# Shaping a nanobody against a DUF2087 domain

The most distinctive residue of this site was a leucine in one of the target's helices, which the starting nanobody approached with both its framework and CDR2. The target was a DUF2087 domain-containing protein from Cyanophyceae.

Target sequence: MIGRDQVKKMLSRLLNGGLLNRLPKKFSDTELLMASAASSFSAKQQYSEQEVNDHLVNWLRGFTDPTGLDHVTVRRCLIDLKFLLRNPSGSSYWTNEAKISSVLALEARSIHPRDVLSEIQREREARKRVARNDHE

Starting nanobody: EVQLQESGGGLVQAGGSLRLSCAASGSIAGALMVGWYRQAPGKQREVVAVIVGDDRTDYVDSVKGRFTISRDNAKNTVYLQMNSLKPEDTAVYYCNVILEGPEIGQEWGKGTLVTVSS

Backbone model:
């Protein structure tokens, strides 16, 4: 459903203030962010809980503040919204490919939030240099 | 439990065409999603094309306009028509069917190898 431009626009808005330190307040933003997180997992692969944790810690690096938003919160949200499935014992997790594809267009799966934040930061540094030159 | 069997892979020259088939052992009518994924050596499995619900198709950018996913519910078969093949399309192609149920059943085939020579 949601394509590349809309995902980039949403992420730019969420990350405009820097590192993300909580789940988005707006449900549709949370749903898109969770779809992006889920799409980073390998389809068909089954994960232990520790493997899910390690994957999410790595995925969150570079665009989140872990003191405010950590992998446990994200894992729980992925389960609650049905992007990630598990057996009753919690010994095995896997992606819900139907849920991911119902929310996120295939073209948008390549977008990583850390790359969006990096672009914002580079644009800010370029504007600072222009402003300094103009002031001087 | 539904079992899936892919066929139609093989060696083809760049610019050529292949049609992959995925035969299901049971009904695929009403599936939440059917899809084709591929995995090149040393890479992660990537989605190629999907049908979500009844008729909503989507494709990754690299295959748009060249590949067409379809299904025949009467034959319980999913197809991938691949035209204008490129060496970068070389991969094992996997069929995926996701069925509605209390524990959403995701079924995967064993894969079929497609090799595109330059």
């Amino acid at each position: 459903m949601i394509g590349r431009d809309q995902v980039k626009k949403m992420l730019s808005r969420l990350l405009n203030g820097g590192l993300l330190n909580r789940l988005p307040k707006k449900f549709s933003d949370t749903e898109l962010l969770m779809a992006s997180a889920a799409s980073s997992f390998s389809a068909k692969q089954q994960y232990s809980e520790q493997e899910v944790n390690d994957h999410l810690v790595n995925w969150l690096r570079g665009f989140t503040d872990p003191t405010g938003l950590d992998h446990v919160t994200v894992r729980r949200c992925l389960i609650d919204l049905k992007f990630l499935l598990r057996n009753p014992s919690g010994s095995s997790y896997w992606t819900n490919e139907a849920k991911i594809s119902s929310v996120l267009a295939l073209e948008a799966r390549s977008i990583h939030p850390r790359d969006v934040l990096s672009e914002i930061q580079r644009e800010r540094e370029a504007r600072k240099r222009v402003a300094r030159n103009d002031h001087e | 439990e539904v079992q899936l069997q892919e066929s139609g892979g093989g060696l083809v020259q760049a610019g050529g065409s292949l049609r992959l088939s995925c035969a299901a052992s049971g009904s695929i009518a009403g599936a939440l999603m059917v899809g084709w994924y591929r995995q090149a050596p040393g890479k992660q499995r990537e989605v190629v094309a999907v049908i979500v619900g009844d008729d909503r198709t989507d494709y990754v950018d690299s295959v748009k306009g060249r590949f067409t996913i379809s299904r025949d519910n009467a034959k319980n078969t999913v197809y991938l028509q691949m035209n204008s093949l490129k060496p970068e399309d070389t991969a094992v192609y996997y069929c995926n069917v996701i069925l509605e149920g209390p524990e959403i059943g995701q079924e995967w085939g064993k894969g079929t190898l497609v090799t595109v020579s330059s």

The structures were predicted and every binding outcome was inferred from them, with nothing measured. Numbering runs sequentially along each chain, without an antibody scheme.

That leucine, target Leu106, lay against binder Val47, Asp58 and Val60. Nearby, binder Asp61 and Lys64 formed salt bridges with target Arg4 and Glu107. Binder Met33 covered target Glu97 and Ala98, while binder Trp108 met the target loop carrying Lys44. The starting design served as the first lead.

## The rim of the helical face

The first candidate combined Val50Phe and Ile104Tyr. Binder Val50 had grazed target Ser101 and Leu106, and Ile104 had grazed target Leu85 and Asn96. Benchmarked against the current lead, it ranked far lower for predicted binding. No reliable placement emerged, so perhaps one of the rings needed more room than was available.

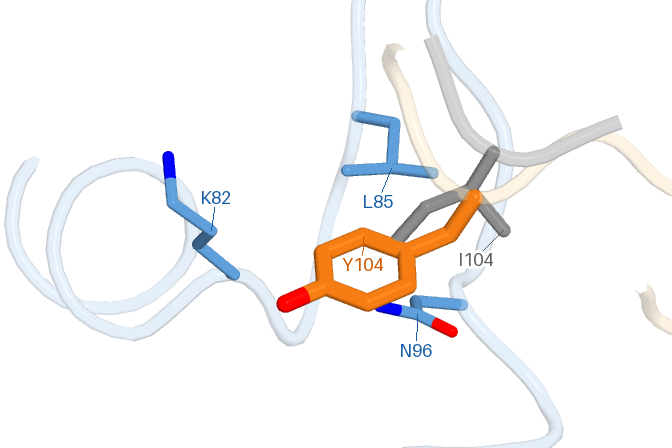
Ile104Tyr near target Lys82, Leu85 and Asn96, with the old side chain gray, the new one orange and target residues blue. Throughout, dashed lines are the polar contacts of just the one model drawn; the description keeps to bonds found in a majority of the models.

Next came Leu32Tyr, Val50Gly and Tyr59Arg. Binder Leu32 had brushed target Ala98, and Val50 and Tyr59 had brushed target Leu106. The set was predicted to reduce affinity sharply, and the binding mode became uncertain. Glycine may have left a gap at position 50, although either accompanying substitution could have been responsible.

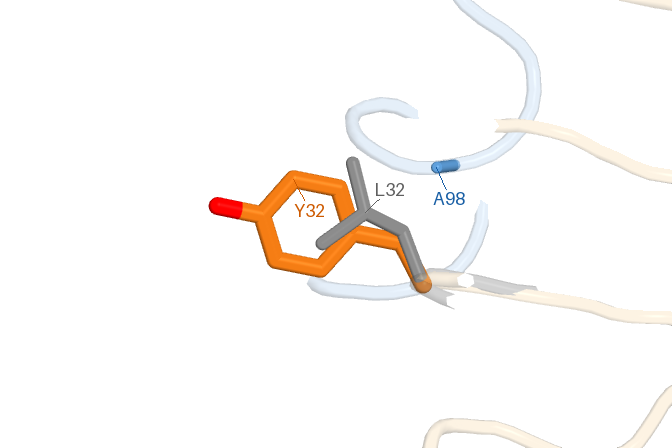
Leu32Tyr near target Ala98, with the variant laid onto the earlier pose.

## CDR3 and the Lys44 loop

Gly101Pro and Gln106Met were tried together. Binder Gly101 had no steady partner, while Gln106 hydrogen-bonded to the backbone of target Thr95 and Glu97. Upon these substitutions, the complex was predicted to form more readily, and both were carried forward.

Binder Met106 now rested against target Lys44, as did binder Asn96, and the backbone of binder Glu107 hydrogen-bonded to that lysine. Binder Arg45 was no longer close to its like charge. Binder Asp58 gained target Ala105, while Tyr37 lost target Glu97. Methionine suits the hydrocarbon stem of a lysine, and Pro101, still without a steady partner, may have stiffened the loop.

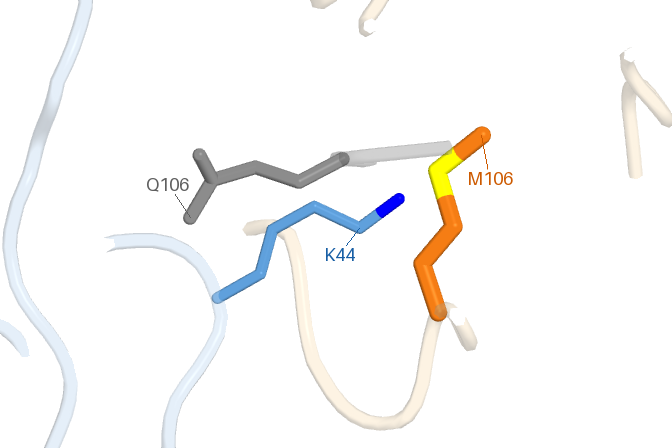
Gln106Met beside target Lys44, with the old binder laid onto the new pose.

## The patch around Glu97, Ala98 and Ser101

The following candidate carried Met33Tyr and Arg56Lys. Binder Met33 had covered target Glu97 and Ala98, and Arg56 had leaned on target Met1. Under this pair, the modelled interface became stronger, and it became the current lead. Tyr33 kept both partners and reached target Ser101, while Lys56 only skimmed Met1 and binder Ile98 lost target Ala98. A broad ring with a polar tip plausibly suited this partly polar helix surface, though the tyrosine was not tested alone.

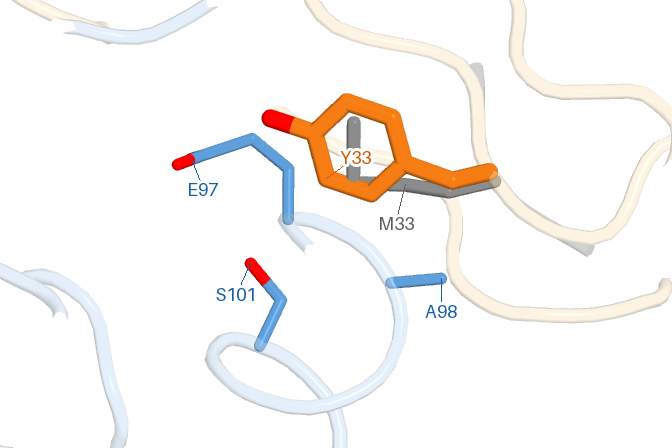
Met33Tyr against target Glu97, Ala98 and Ser101.

Tyr33Val, Thr57Val and Ile98Leu altered that tyrosine, a threonine lightly touching target Met1, and an isoleucine against target Glu97. Together they greatly weakened predicted binding, leaving no dependable structure. Valine was probably too short to cover the same patch.

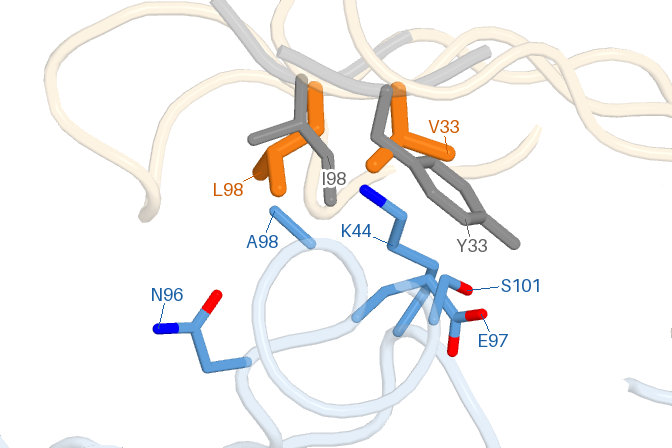
Tyr33Val and Ile98Leu near target Glu97, Ala98 and Ser101.

Another candidate joined Val52Asn, Asn96Trp and Pro101Trp. Binder Val52 had contacted target Met1, Ser101 and Ser102, binder Asn96 had met target Lys44, and Pro101 had grazed target Leu85. It ranked far below the current lead for computed binding. The nanobody moved elsewhere, with Asn52 at target Lys26 and Phe27, Trp96 at Phe27, and Trp101 at target Thr73. Lost nonpolar contact or added bulk may have disfavored the original site.

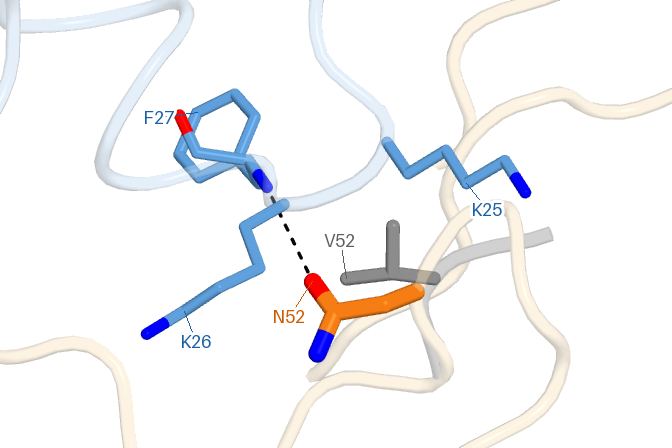
Val52Asn near target Lys25, Lys26 and Phe27, with the old binder laid onto the new pose.

Tyr33Ser and Thr57Ile again replaced the ring over target Glu97, Ala98 and Ser101 and the threonine near target Met1. Compared with the current lead, they were predicted to reduce affinity greatly. The model found no convincing arrangement, consistent with serine keeping a hydroxyl but offering little of tyrosine's surface.

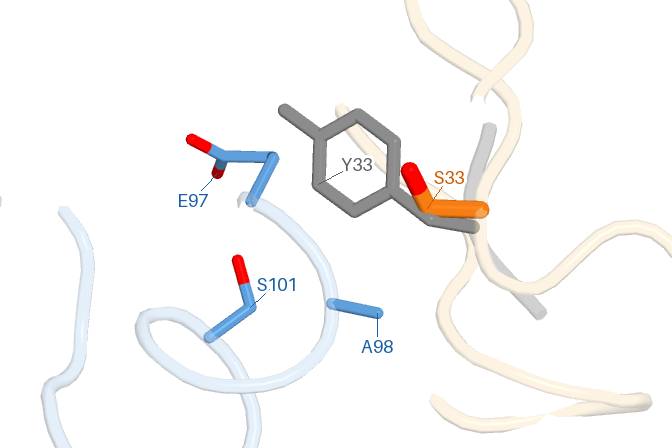
Tyr33Ser near target Glu97, Ala98 and Ser101.

## Between the helix and the Lys44 loop

Asn96Phe, Ile104Trp and Gly105Pro all fell in CDR3. Of the old binder residues, only Asn96 had a steady partner, target Lys44. Upon these substitutions, the complex was expected to form far less readily, and its geometry was unresolved. The large rings or the backbone restriction of proline may have distorted the loop.

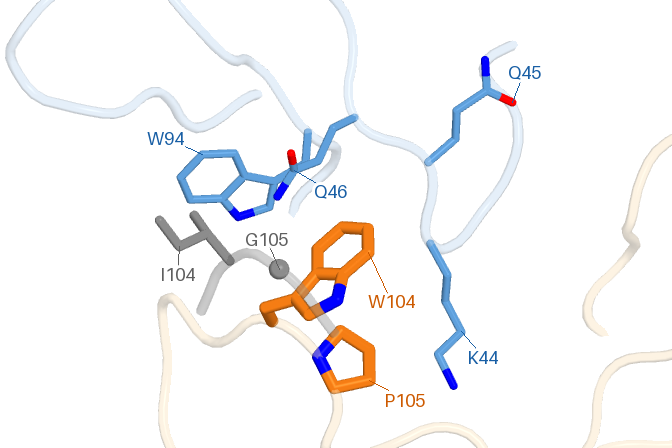
Ile104Trp and Gly105Pro near target Lys44, Gln45, Gln46 and Trp94.

Tyr33Gln and Met106Gln replaced the binder's cover over target Glu97, Ala98 and Ser101 and its methionine against target Lys44. The modelled interface became much weaker. Gln33 touched Ala98 and hydrogen-bonded to Ser101 but lost Glu97, while Gln106 bonded to the backbone of target Thr95. Binder Val52 lost both target serines, binder Asn96 lost Lys44, and binder Arg45 again approached that lysine. The new hydrogen bonds apparently did not repay the lost packing and renewed repulsion.

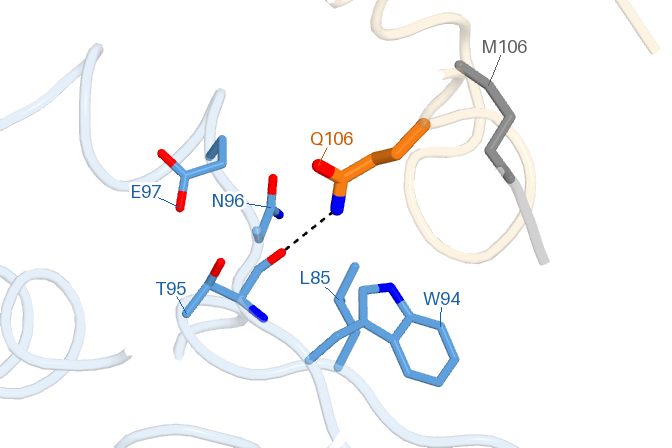
Met106Gln near target Thr95, Asn96 and Glu97, with the old binder laid onto the new pose.

Tyr33Trp was paired with Glu103Ser, exchanging the ring on the helix patch and a glutamate that skimmed target Trp94. This markedly weakened predicted binding. Trp33 still covered target Glu97 and Ala98 and hydrogen-bonded to Ser101, while Ser103 had no steady partner. The contacts did not explain so large a drop.

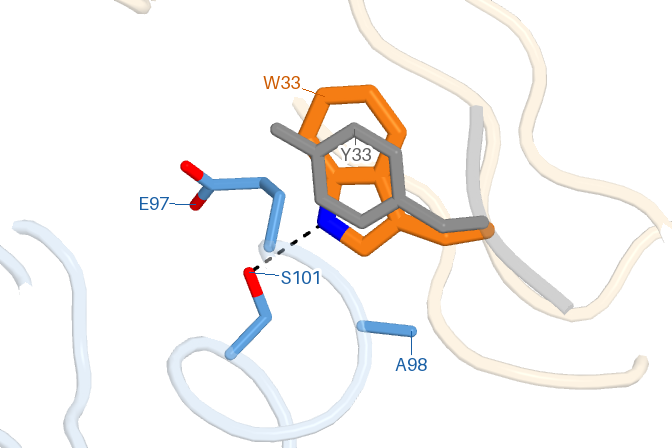
Tyr33Trp against target Glu97, Ala98 and Ser101.

## CDR3 beside Lys44, Lys82 and Trp94

Asn96Asp, Pro102Lys and Gly105Leu came next. Binder Asn96 had rested against target Lys44, Pro102 had brushed target Trp94, and Gly105 had no steady contact. Benchmarked against the current lead, this candidate ranked higher for predicted binding, and all three substitutions were kept.

Asp96 preserved the packing and added a salt bridge to Lys44, a plausible source of the gain because it supplied opposite charge with almost no change in size. Binder Pro101 also gained a backbone hydrogen bond with target Trp94 and contact with target Asn96, while binder Ile98 lost target Glu97. Leu105 only grazed Lys44, and Lys102 sat near the like charge of target Lys82, so not every substitution necessarily helped.

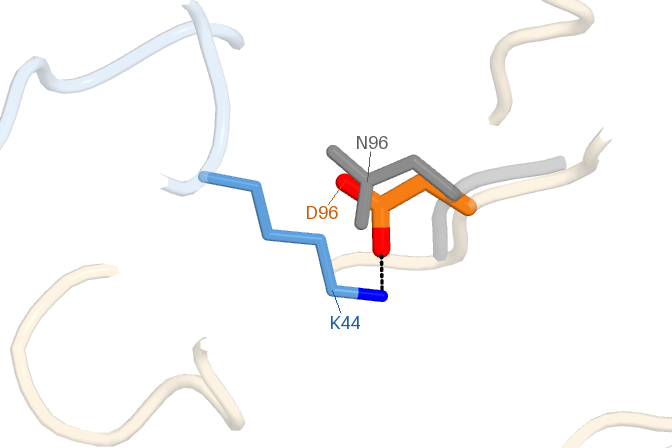
Asn96Asp beside target Lys44.

Lys102Trp and Leu105Tyr then replaced the lysine near target Lys82 and the leucine grazing target Lys44. They were predicted to roughly preserve affinity, and the current lead stayed. Trp102 lay against target Lys82 and Leu85, while Tyr105 remained peripheral. Removing a like charge and adding contact brought no clear benefit, perhaps because this edge was exposed to solvent.

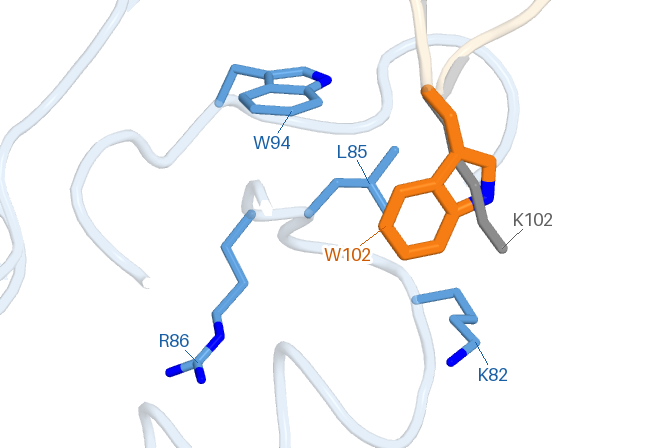
Lys102Trp near target Lys82, Leu85, Arg86 and Trp94.

## CDR1 and CDR2 along the helices

Leu32Phe, Tyr33His and Leu105Ile changed a light contact with target Ala98, the ring over the helix patch, and a light contact with target Lys44. Upon these substitutions, the complex was predicted to form less readily. Phe32 stayed marginal, His33 covered target Glu97 and Ala98 and hydrogen-bonded to Ser101, and the Ile105 backbone bonded to Lys44. The smaller ring may have covered the patch less well.

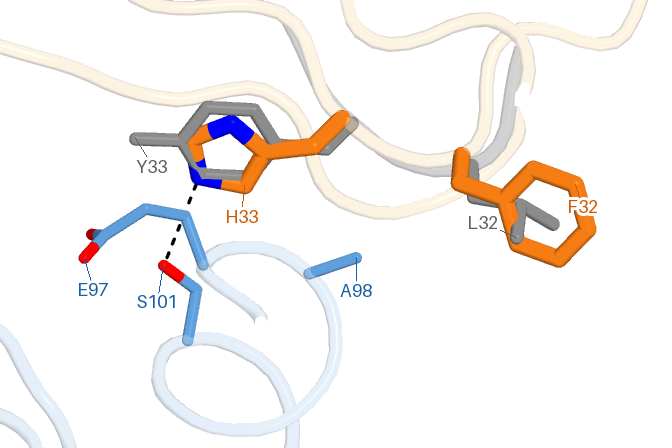
Tyr33His and Leu32Phe near target Glu97, Ala98 and Ser101.

Tyr33Trp returned with Tyr59Ile and Leu105Ile. Binder Tyr33 had spanned the same patch, with Tyr59 skimming target Leu106 and Leu105 skimming target Lys44. Under this set, the computed interface became weaker. Trp33 repeated its earlier contacts, Ile59 stayed marginal, the Ile105 backbone bonded to Lys44, and binder Ile98 regained target Glu97. However, binder Lys64 lost its salt bridge with target Glu107, which may have contributed. As with glutamine and histidine, a hydrogen bond from position 33 to Ser101 did not accompany a better result.

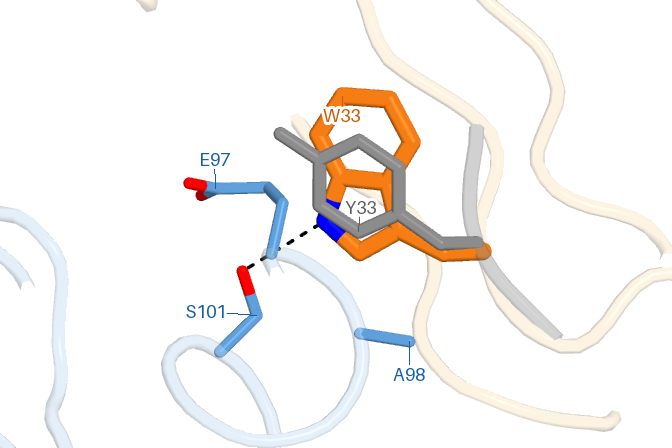
Tyr33Trp over target Glu97, Ala98 and Ser101.

Asp58Asn and Tyr59Phe were chemically modest substitutions. Binder Asp58 had contacted target Met1, Ala105 and Leu106 and hydrogen-bonded to the Leu106 backbone, while Tyr59 had brushed that leucine. The pair severely weakened predicted binding. The nanobody relocated, with Asn58 bonding to target Asp65 and both new residues near target Thr67. A charged carboxylate may have anchored the original backbone contact better than an amide could.

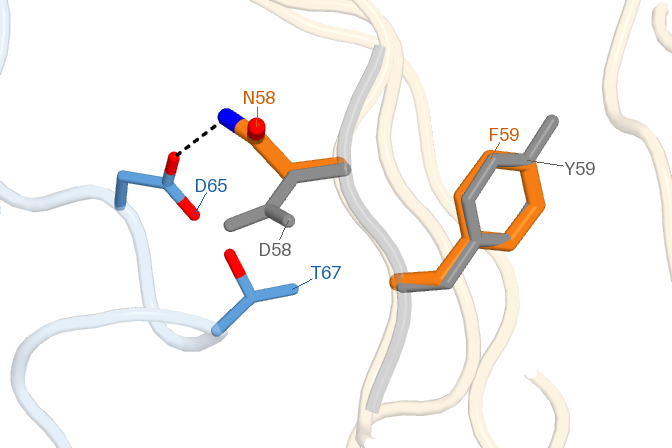
Asp58Asn and Tyr59Phe near target Asp65 and Thr67, with the old binder laid onto the new pose.

Val52Trp, Asp58Met and Leu105Glu replaced the valine against target Met1, Ser101 and Ser102, the aspartate at target Leu106, and the leucine near target Lys44. This candidate ranked far below the current lead for predicted binding and had no trustworthy placement. Tryptophan may have crowded the helix, and methionine could not reproduce the aspartate's hydrogen bonding.

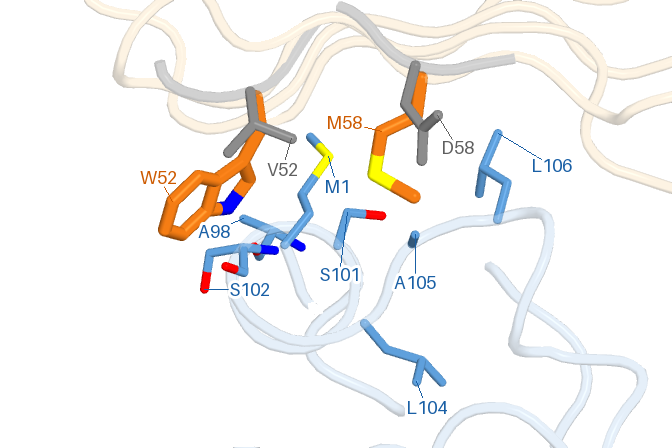
Val52Trp and Asp58Met near target Met1, Ser101, Ser102 and Leu106, with the variant laid onto the earlier pose.

Tyr33Gln and Thr57Ile revisited the ring over target Glu97, Ala98 and Ser101 and the threonine beside target Met1. They were predicted to reduce affinity substantially. Gln33 again kept Ala98 and bonded to Ser101 while losing Glu97, and Ile57 had no steady partner. Binder Ile98 regained Glu97, but Pro101 lost target Asn96. With Met106 retained this time, the result added to the suspicion that glutamine covered too little of the helix.

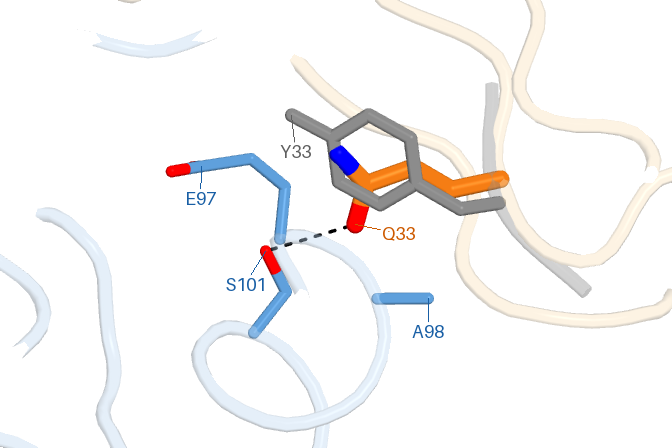
Tyr33Gln near target Glu97, Ala98 and Ser101.

## CDR3 across the loop and strand

Asp96Arg, Pro101Phe and Leu105Phe altered the salt bridge to target Lys44, the proline against target Trp94 and Asn96, and the leucine grazing Lys44. Upon these substitutions, the complex was expected to form far less readily, and no credible binding mode remained. Arginine would have faced a like charge, and the phenylalanines may have disturbed the loop's fit.

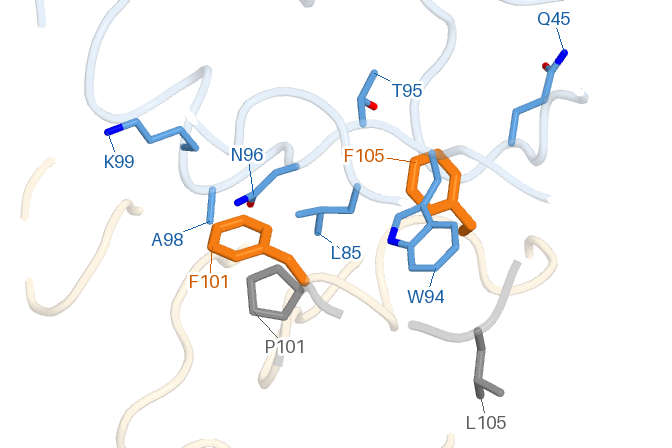
Pro101Phe and Leu105Phe near target Gln45, Trp94 and Asn96, with the variant laid onto the earlier pose.

## What the target wants from a binder

The best design carried Met33Tyr, Arg56Lys, Asn96Asp, Gly101Pro, Pro102Lys, Gly105Leu and Gln106Met. It ranked far above the start for predicted binding, with a confidently modelled interface.

Its sequence: EVQLQESGGGLVQAGGSLRLSCAASGSIAGALYVGWYRQAPGKQREVVAVIVGDDKTDYVDSVKGRFTISRDNAKNTVYLQMNSLKPEDTAVYYCDVILEPKEILMEWGKGTLVTVSS

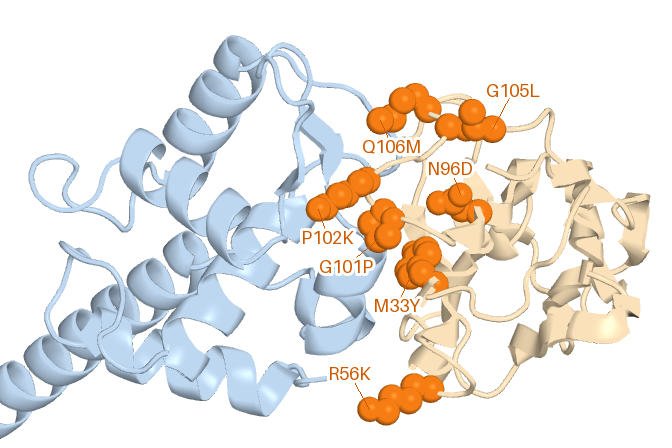
The final complex, with the target pale blue, the binder pale orange and side chains that differ from the start as orange spheres.

Since substitutions came in groups, individual preferences remained inferences. Along the helices, the predictions favored tyrosine at binder position 33 over target Glu97, Ala98 and Ser101, and compact valines at 47, 50, 52 and 60 around target Leu106 and the nearby serines. They also favored keeping binder Asp58 at the Leu106 backbone, with Asp61 and Lys64 paired to target Arg4 and Glu107.

Around target Lys44, the predictions favored a small acid at binder position 96 and nonpolar packing from Met106 and Trp108. In the best design, Met106 also reached target Gln45, Gln46 and Trp94, and binder Pro101 and Ile104 met that tryptophan too. Positions 102 and 105 appeared more tolerant.

The predictions argued against replacing Tyr33, removing the acid at 58, putting bulk or positive charge at 96, or loading large rings into positions 50, 52, 101 and 104. Extra hydrogen bonds were no dependable substitute for close packing and complementary charge.